Student: The target is a bacterial trimethylamine corrinoid protein. What is its binding site like?

Tutor: It combines a largely hydrophobic helical surface, edged with charges, and loops offering nonpolar side chains and backbone hydrogen bonds. Every structure and binding outcome here is computed, not measured.

Student: Here is the target: MIEQGVVESAGQCLIKGSKEEAVSLARQVIDGGADPVELMNLAFIPAINEVGDRFGRGQLFLPELITAADAMKAVTDVVNEVLSATTTVRSNKGTILIATVKGDVHDIGKCIVTSLLQANGFRVHDIGRDIDTEKIVEQAVQHDVDIIGTSALLTTTMPRQKELEELLKAKGLREKFKTMVGGAPVTPRWAQRIGADAYAEDAQDGVRKAEQLLAIAVS

And the starting 65-residue minibinder, our first working design: RRRLTPEELERYFQRFMEALGGEAASLLFFLQSPEAARRLRAALFAAIARNPEEFERFVEEFERQ

Modelled complex:
């Protein structure tokens, strides 16, 4: 349960760009028993959205956007620490490879995606960012994964997700793996067009889609 | 004065993302809802288009810190 005072304080911490205050708030609220995913969804994600919207309205500028992002990164490190310590376990839900496609600079494994999937009972192989398509396939085979999840944040790197579909078919491997795609320019229509098995809107939807792809009962 | 092509805009945006680092880029553009991410991306593209040289100078100064 996230109180309104926490929501307001998260907003102020990010608008100020105060990393120390944002981390202190997050630790205090989590130590008080709050769900770290709830804290992110109800307080800090809305806070960073408001910073972005103020930037779009001309009320904040690039320095404030950057310091807010840096403060948010520090909060996410706290949340990842807590989620990684979660004892949910040695589950049999399945194995997922996570990669950011070649040419793309973001590191999907360092946001809460990996920690959230692990907390929900998936085994995750995070192979990093800027990973070429051949390497993605090699790692998927090596680790015998159930799902290959890829992320792209640039329209120029999205074609790598299509390339993966084509390479899996060319190697006779397409039926061995489920594929899931995400990223800001990625849409359900793109996923359908390239033949991906699922589109993930965000980290929590990634968990839901992974469960659906492997026919696991939603708890 | 000149309008940037979509490809040129994306190169500036990619440069900003590199300066932020992969972690911050993921937080600003993936962790959010798709709608919020699209709004922020559009706002950054508008800022780039308005004055790409000023934007690039800022990114370079930020990296030096």
């Amino acid at each position: 349960m996230i109180e309104q005072g926490v929501v307001e304080s998260a907003g102020q911490c990010l608008i100020k760009g105060s990393k120390e205050e944002a981390v202190s708030l997050a630790r205090q609220v989590i130590d008080g028993g709050a769900d770290p995913v709830e804290l992110m969804n109800l307080a800090f994600i809305p806070a960073i959205n408001e910073v972005g919207d103020r930037f779009g309205r001309g009320q904040l500028f690039l320095p404030e956007l950057i310091t807010a992002a840096d403060a948010m990164k520090a909060v996410t490190d706290v949340v990842n620490e807590v989620l990684s310590a979660t004892t949910t376990v040695r589950s049999n839900k399945g194995t997922i490879l996570i990669a950011t496609v070649k040419g793309d600079v973001h590191d999907i494994g360092k946001c809460i995606v990996t920690s959230l999937l692990q907390a929900n009972g998936f085994r995750v192989h995070d192979i990093g960012r800027d990973i070429d398509t051949e390497k993605i396939v090699e790692q998927a085979v090596q680790h015998d994964v159930d799902i290959i999840g890829t992320s792209a944040l640039l329209t120029t790197t999205m074609p790598r997700q299509k390339e993966l579909e084509e390479l899996l078919k060319a190697k006779g491997l397409r039926e061995k793996f489920k594929t899931m795609v995400g990223g800001a320019p990625v849409t359900p229509r793109w996923a359908q067009r390239i033949g991906a098995d699922a589109y993930a809107e965000d980290a929590q939807d990634g968990v839901r889609k992974a469960e659906q792809l492997l026919a696991i009962a939603v708890s | 004065r000149r309008r940037l092509t979509p490809e040129e805009l994306e190169r500036y945006f990619q440069r900003f993302m590199e300066a932020l680092g992969g972690e911050a880029a993921s937080l600003l553009f993936f962790l959010q809802s798709p709608e919020a991410a699209r709004r922020l991306r559009a706002a950054l593209f508008a800022a780039i288009a308005r004055n790409p040289e000023e934007f690039e100078r800022f990114v370079e100064e930020f990296e030096r810190q």

In helix 2, binder E23 lies against target K73 and K110, forming a salt bridge with K73. Is the E23D variant worse at binding?

Tutor: Yes, it is predicted to be far worse, with no reliable placement on the target. Aspartate keeps the charge, so its shorter reach may be the problem.

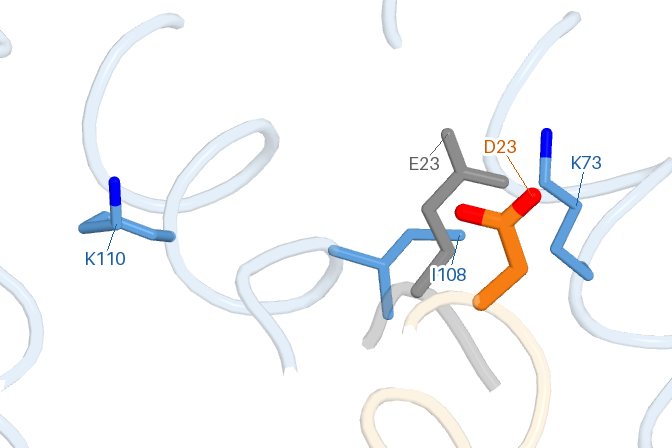
E23D near target K73 and K110, with the old side chain gray, the new one orange and target residues blue. These views use one predicted model apiece and draw its polar contacts as dashes; the description keeps to bonds found in a majority of the models.

Student: In helix 3, binder P34 touches target E201, and binder L44 touches target F55 and L65. True or false: P34G with L44I changes binding very little.

Tutor: False; predicted binding improves, and both mutations enter the working design. The G34 backbone hydrogen-bonds to target E201, while I44 keeps leucine's partners. Unlike proline, glycine has a backbone NH to donate, which may explain the gain, though neither mutation is tested alone.

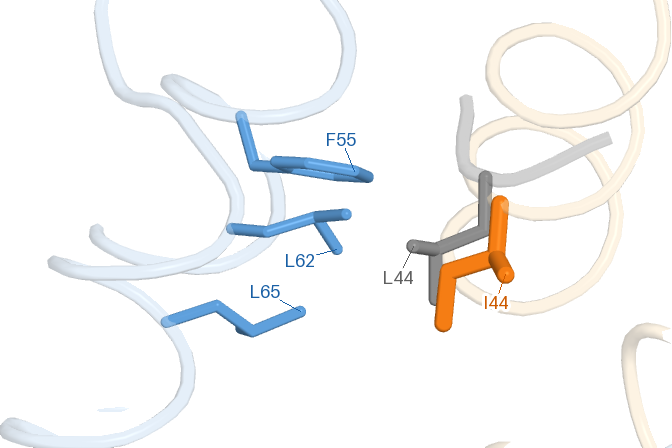
L44I beside target F55, L62 and L65.

Student: Binder E18 in helix 1 contacts target V105, and binder loop residue L31 contacts target I45 and I112. Rate E18T with L31T: helps, hurts, or neutral?

Tutor: It hurts in the prediction. T18 only grazes V105, and T31 keeps I45 but loses I112. Threonine may be too short at either position.

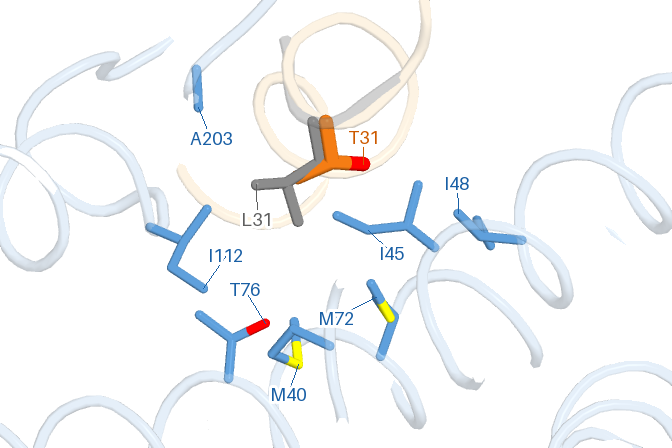
L31T among target I45, I48 and I112.

Student: In helix 2, binder L27 meets target K73, T76 and C111, and binder F29 meets target L153 and A184. If we swap in L27H and F29V, does the binder hold on differently?

Tutor: Yes, its modelled hold weakens. Both new residues keep those partners, but binder S26 loses a hydrogen bond to target I108. Polar histidine or smaller valine may fit less snugly.

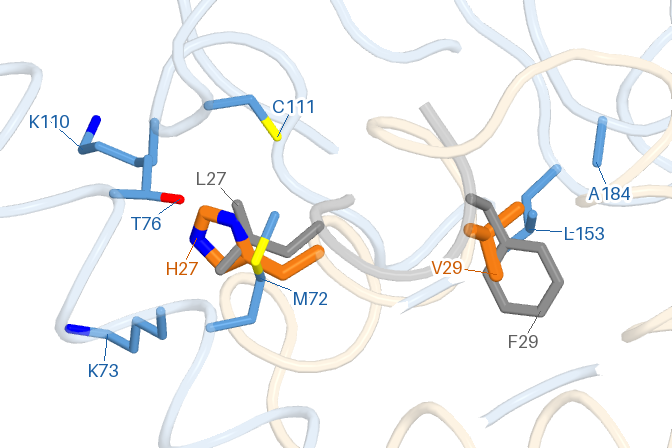
L27H and F29V with target K73, T76, C111, L153 and A184.

Student: Binder S26 in helix 2 hydrogen-bonds to the target backbone at D107 and I108 and touches C111. How does S26Q alter the interaction?

Tutor: The predicted interaction is greatly diminished. Q26 rests against target K110 without those bonds, and the binder shifts. Glutamine is probably too long to sit so close to the target backbone.

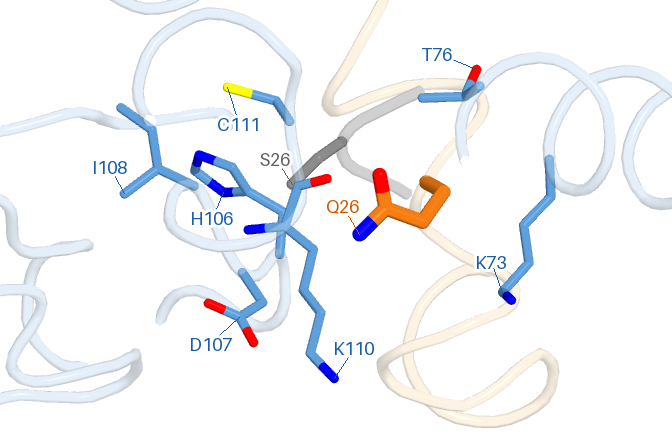
S26Q near target D107, I108, K110 and C111.

Student: Binder M17 in helix 1 touches target V105 and L153, and binder L31 touches target I45 and I112. Is the variant with M17R and L31N worse than the working design?

Tutor: Yes, far worse by prediction, and no dependable complex emerges. Both mutations put polar groups against hydrophobic surfaces, a plausible cost that cannot be divided between them.

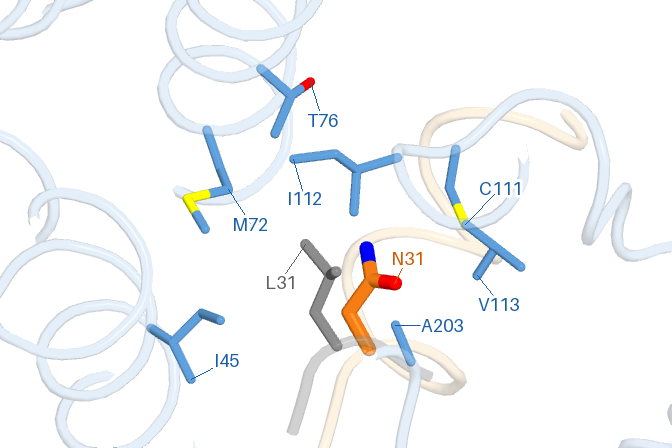
L31N laid onto the earlier design's pose, near target I45 and I112.

Student: True or false: M17F alone, replacing that methionine against target V105 and L153, changes binding very little.

Tutor: False; computed binding deteriorates. F17 keeps V105 but loses L153, suggesting that flexible methionine spans this patch better than a rigid ring does.

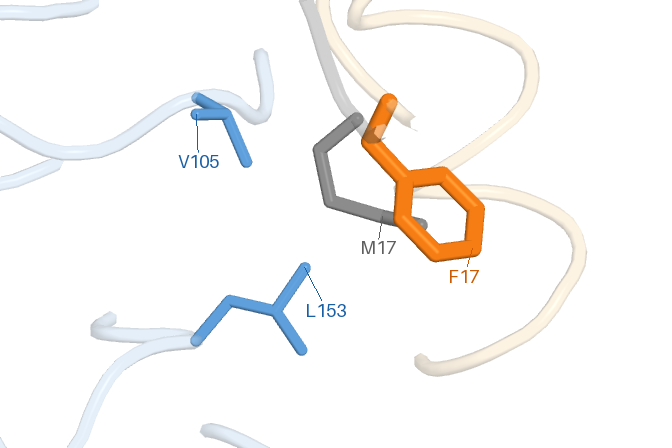
M17F beside target V105 and L153.

Student: Binder E10 in helix 1 lies against target L154 and T155 and hydrogen-bonds to T155 and T156. How would you rate E10W?

Tutor: It hurts predicted binding severely, leaving the binder's position uncertain. Bulky tryptophan cannot accept hydrogen bonds as a carboxylate does, so an anchor is probably lost.

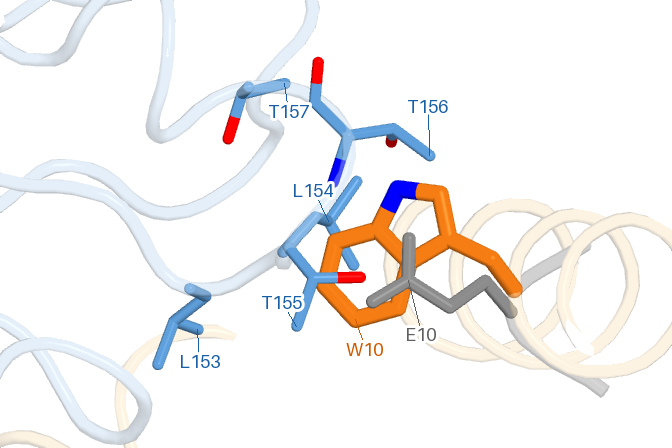
E10W laid onto the earlier design's pose, near target L154, T155 and T156.

Student: Binder F55 in helix 4 touches target L62, while binder M17 spans target V105 and L153. With M17E and F55N swapped in, does the hold change?

Tutor: Yes, it is expected to be far weaker. There is no trustworthy arrangement to inspect, but making both hydrophobic contacts polar is a likely cause.

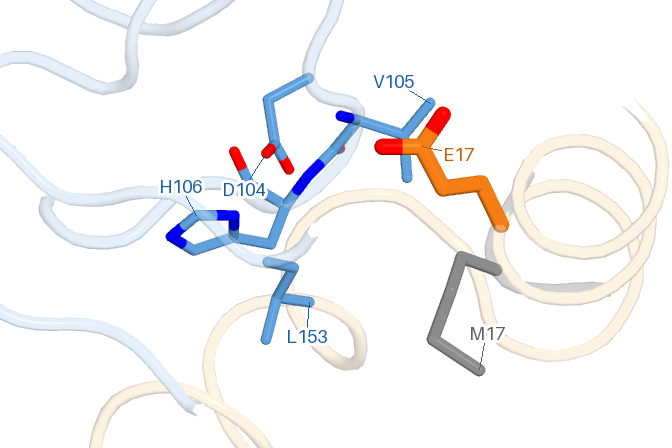
M17E laid onto the earlier design's pose, near target D104, V105 and L153.

Student: Binder A43 in helix 3 touches target F55, and binder L31 still meets target I45 and I112. State how L31N with A43E alters the interaction.

Tutor: The modelled interaction is diminished. N31 trades the isoleucines for target M40 and a hydrogen bond to T76. E43 touches target F55 and G56 but approaches the negative D53. Lost hydrophobic contact, charge repulsion or both may outweigh the new bond.

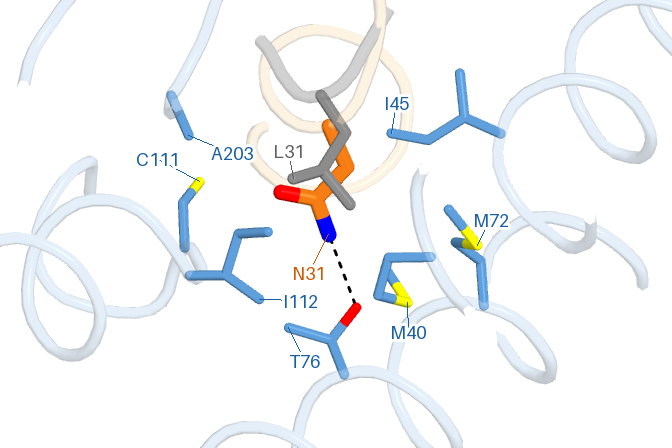
L31N among target M40, I45, T76 and I112.

Student: Binder F29 contacts target L153 and A184, and binder F58 in helix 4 covers target L62, P63 and I66. Does the variant with F29P and F58A bind worse?

Tutor: Yes, the prediction is worse. P29 makes no lasting contact, A58 reaches only L62, and the binder moves. Losing both rings probably loosens the fit, and proline may also distort helix 2.

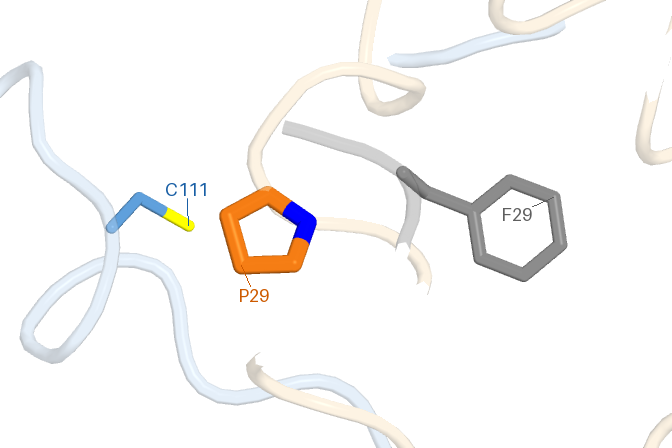
F29P near target C111, with the old binder laid onto the new pose.

Student: Binder R41 in helix 3 only brushes the target loops around L153 and A184. True or false: R41A with F58R, replacing the ring on target L62, P63 and I66, changes little.

Tutor: False; predicted binding deteriorates sharply, with no convincing bound arrangement. A charge on that hydrophobic patch is a reasonable suspect, although R41A may contribute.

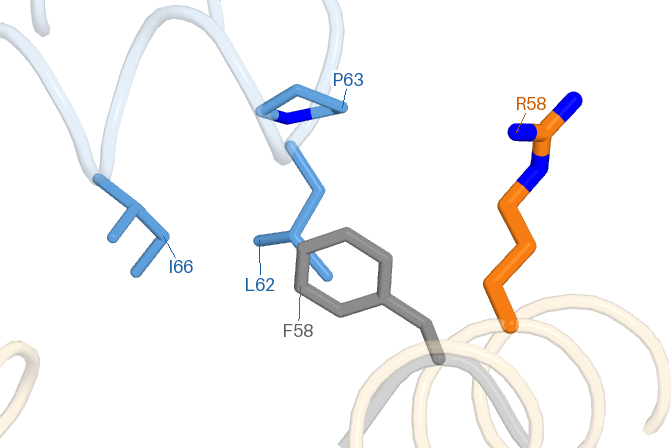
F58R beside target L62, P63 and I66.

Student: Binder loop residue Q32 rests on target I48 and N49. Does Q32P help, hurt or do neither?

Tutor: It helps predicted binding and joins the working design. P32 itself hardly reaches the target, so its contacts don't explain the gain. Proline may steady the loop: nearby, binder L27 gains target M72 and binder F30 gains target S151, though other contacts disappear.

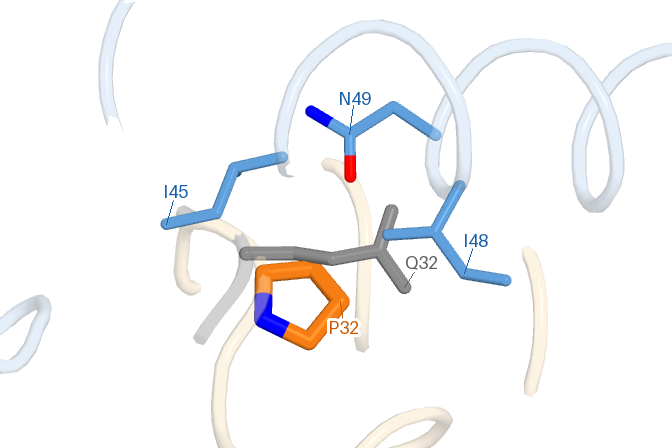
Q32P near target I45, I48 and N49.

Student: Binder L27 now touches target M72, K73 and C111, and binder F58 covers target L62, P63 and I66. If we swap in L27A and F58I, is the hold different?

Tutor: Yes, it is predicted to hold better, and both are carried forward. A27 keeps only M72, while I58 keeps L62 and P63. Binder A24 gains target A69, so smaller side chains may let neighbors settle closer, but neither mutation can take sole credit.

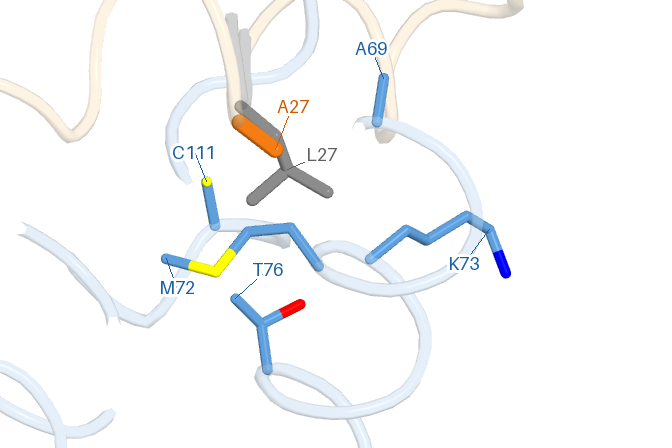
L27A among target A69, M72, K73 and C111.

Student: Binder L20 in helix 1 leans on target I66. What does L20A do to the interaction?

Tutor: It diminishes the computed interaction. A20 has no consistent target contact, presumably because alanine cannot reach I66.

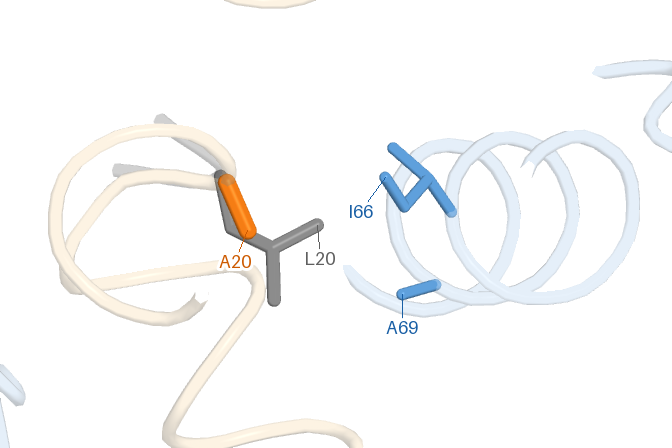
L20A near target I66 and A69.

Student: Binder G22 in helix 2 shares a backbone hydrogen bond with target D107, and binder F62 in helix 4 touches target I66. Is the variant with G22P and F62R worse?

Tutor: No, it is predicted to be better, and becomes the working design. P22 gives up that bond but lies against target H106 and R129. R62 keeps I66 and adds a salt bridge to target D70. Either the proline contacts or the charge pairing could account for the gain.

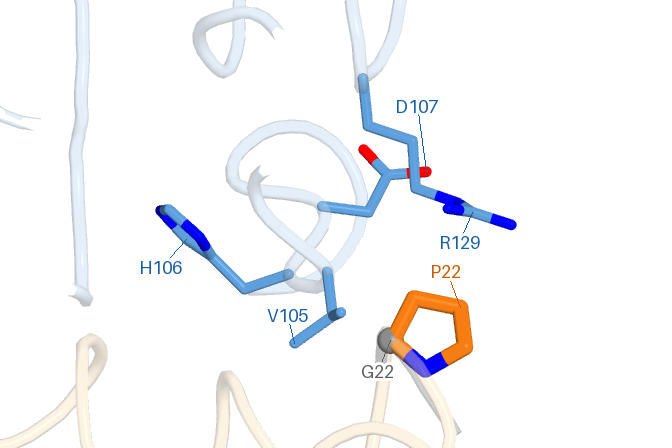
G22P beside target H106, D107 and R129.

Student: Binder G34 hydrogen-bonds through its backbone to target E201. True or false: G34A changes binding very little.

Tutor: True, as modelled, so the working design keeps glycine. A34 preserves the bonding and adds contact with E201, while binder S33 loses its own. An available backbone NH may matter more here than a methyl group.

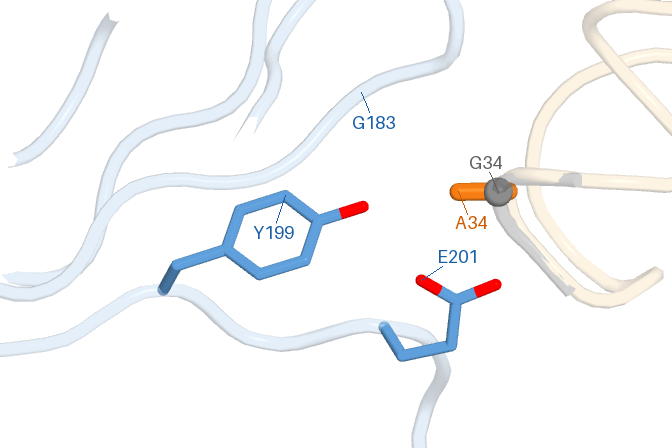
G34A near target G183, Y199 and E201.

Student: Which design comes out best overall?

Tutor: The one carrying G22P, L27A, Q32P, P34G, L44I, F58I and F62R, predicted to bind far better than the start: RRRLTPEELERYFQRFMEALGPEAASALFFLPSGEAARRLRAAIFAAIARNPEEFERIVEERERQ

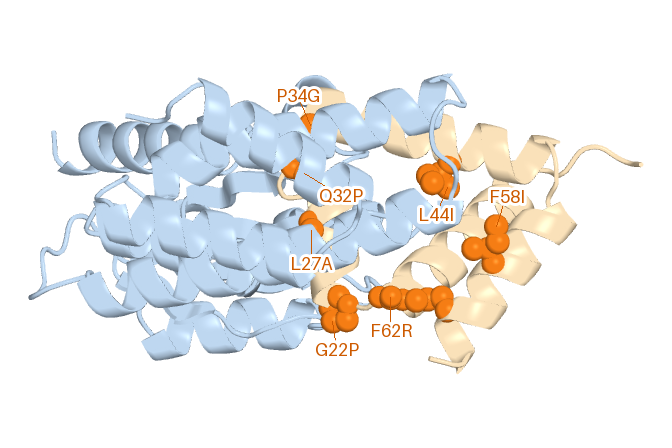
The final complex, with the target pale blue, the binder pale orange and side chains that differ from the start as orange spheres.

Student: What does this target want from a binder?

Tutor: The predictions favor hydrophobic side chains of fitting size: binder M17 against target V105 and L153, binder L20 against target I66, and binder L31 against target I45 and I112. Binder I58 suits target L62 and P63, at least when paired with a small alanine at binder position 27. Binder L28 and F30 also make broad contact, though neither is varied.

Around that core, they favor polar anchors: binder E10 at target T155, a small S26 at the target's D107 backbone, and a full-length E23 reaching the target's lysines. They also favor proline at binder position 32 and, on evidence from paired mutations, P22, a free backbone NH at 34, and R62 facing target D70. They disfavor bulk at binder positions 10 and 26, a rigid ring at 17, shortening at 20 or 23 and, less certainly, polar or charged groups on the hydrophobic patches.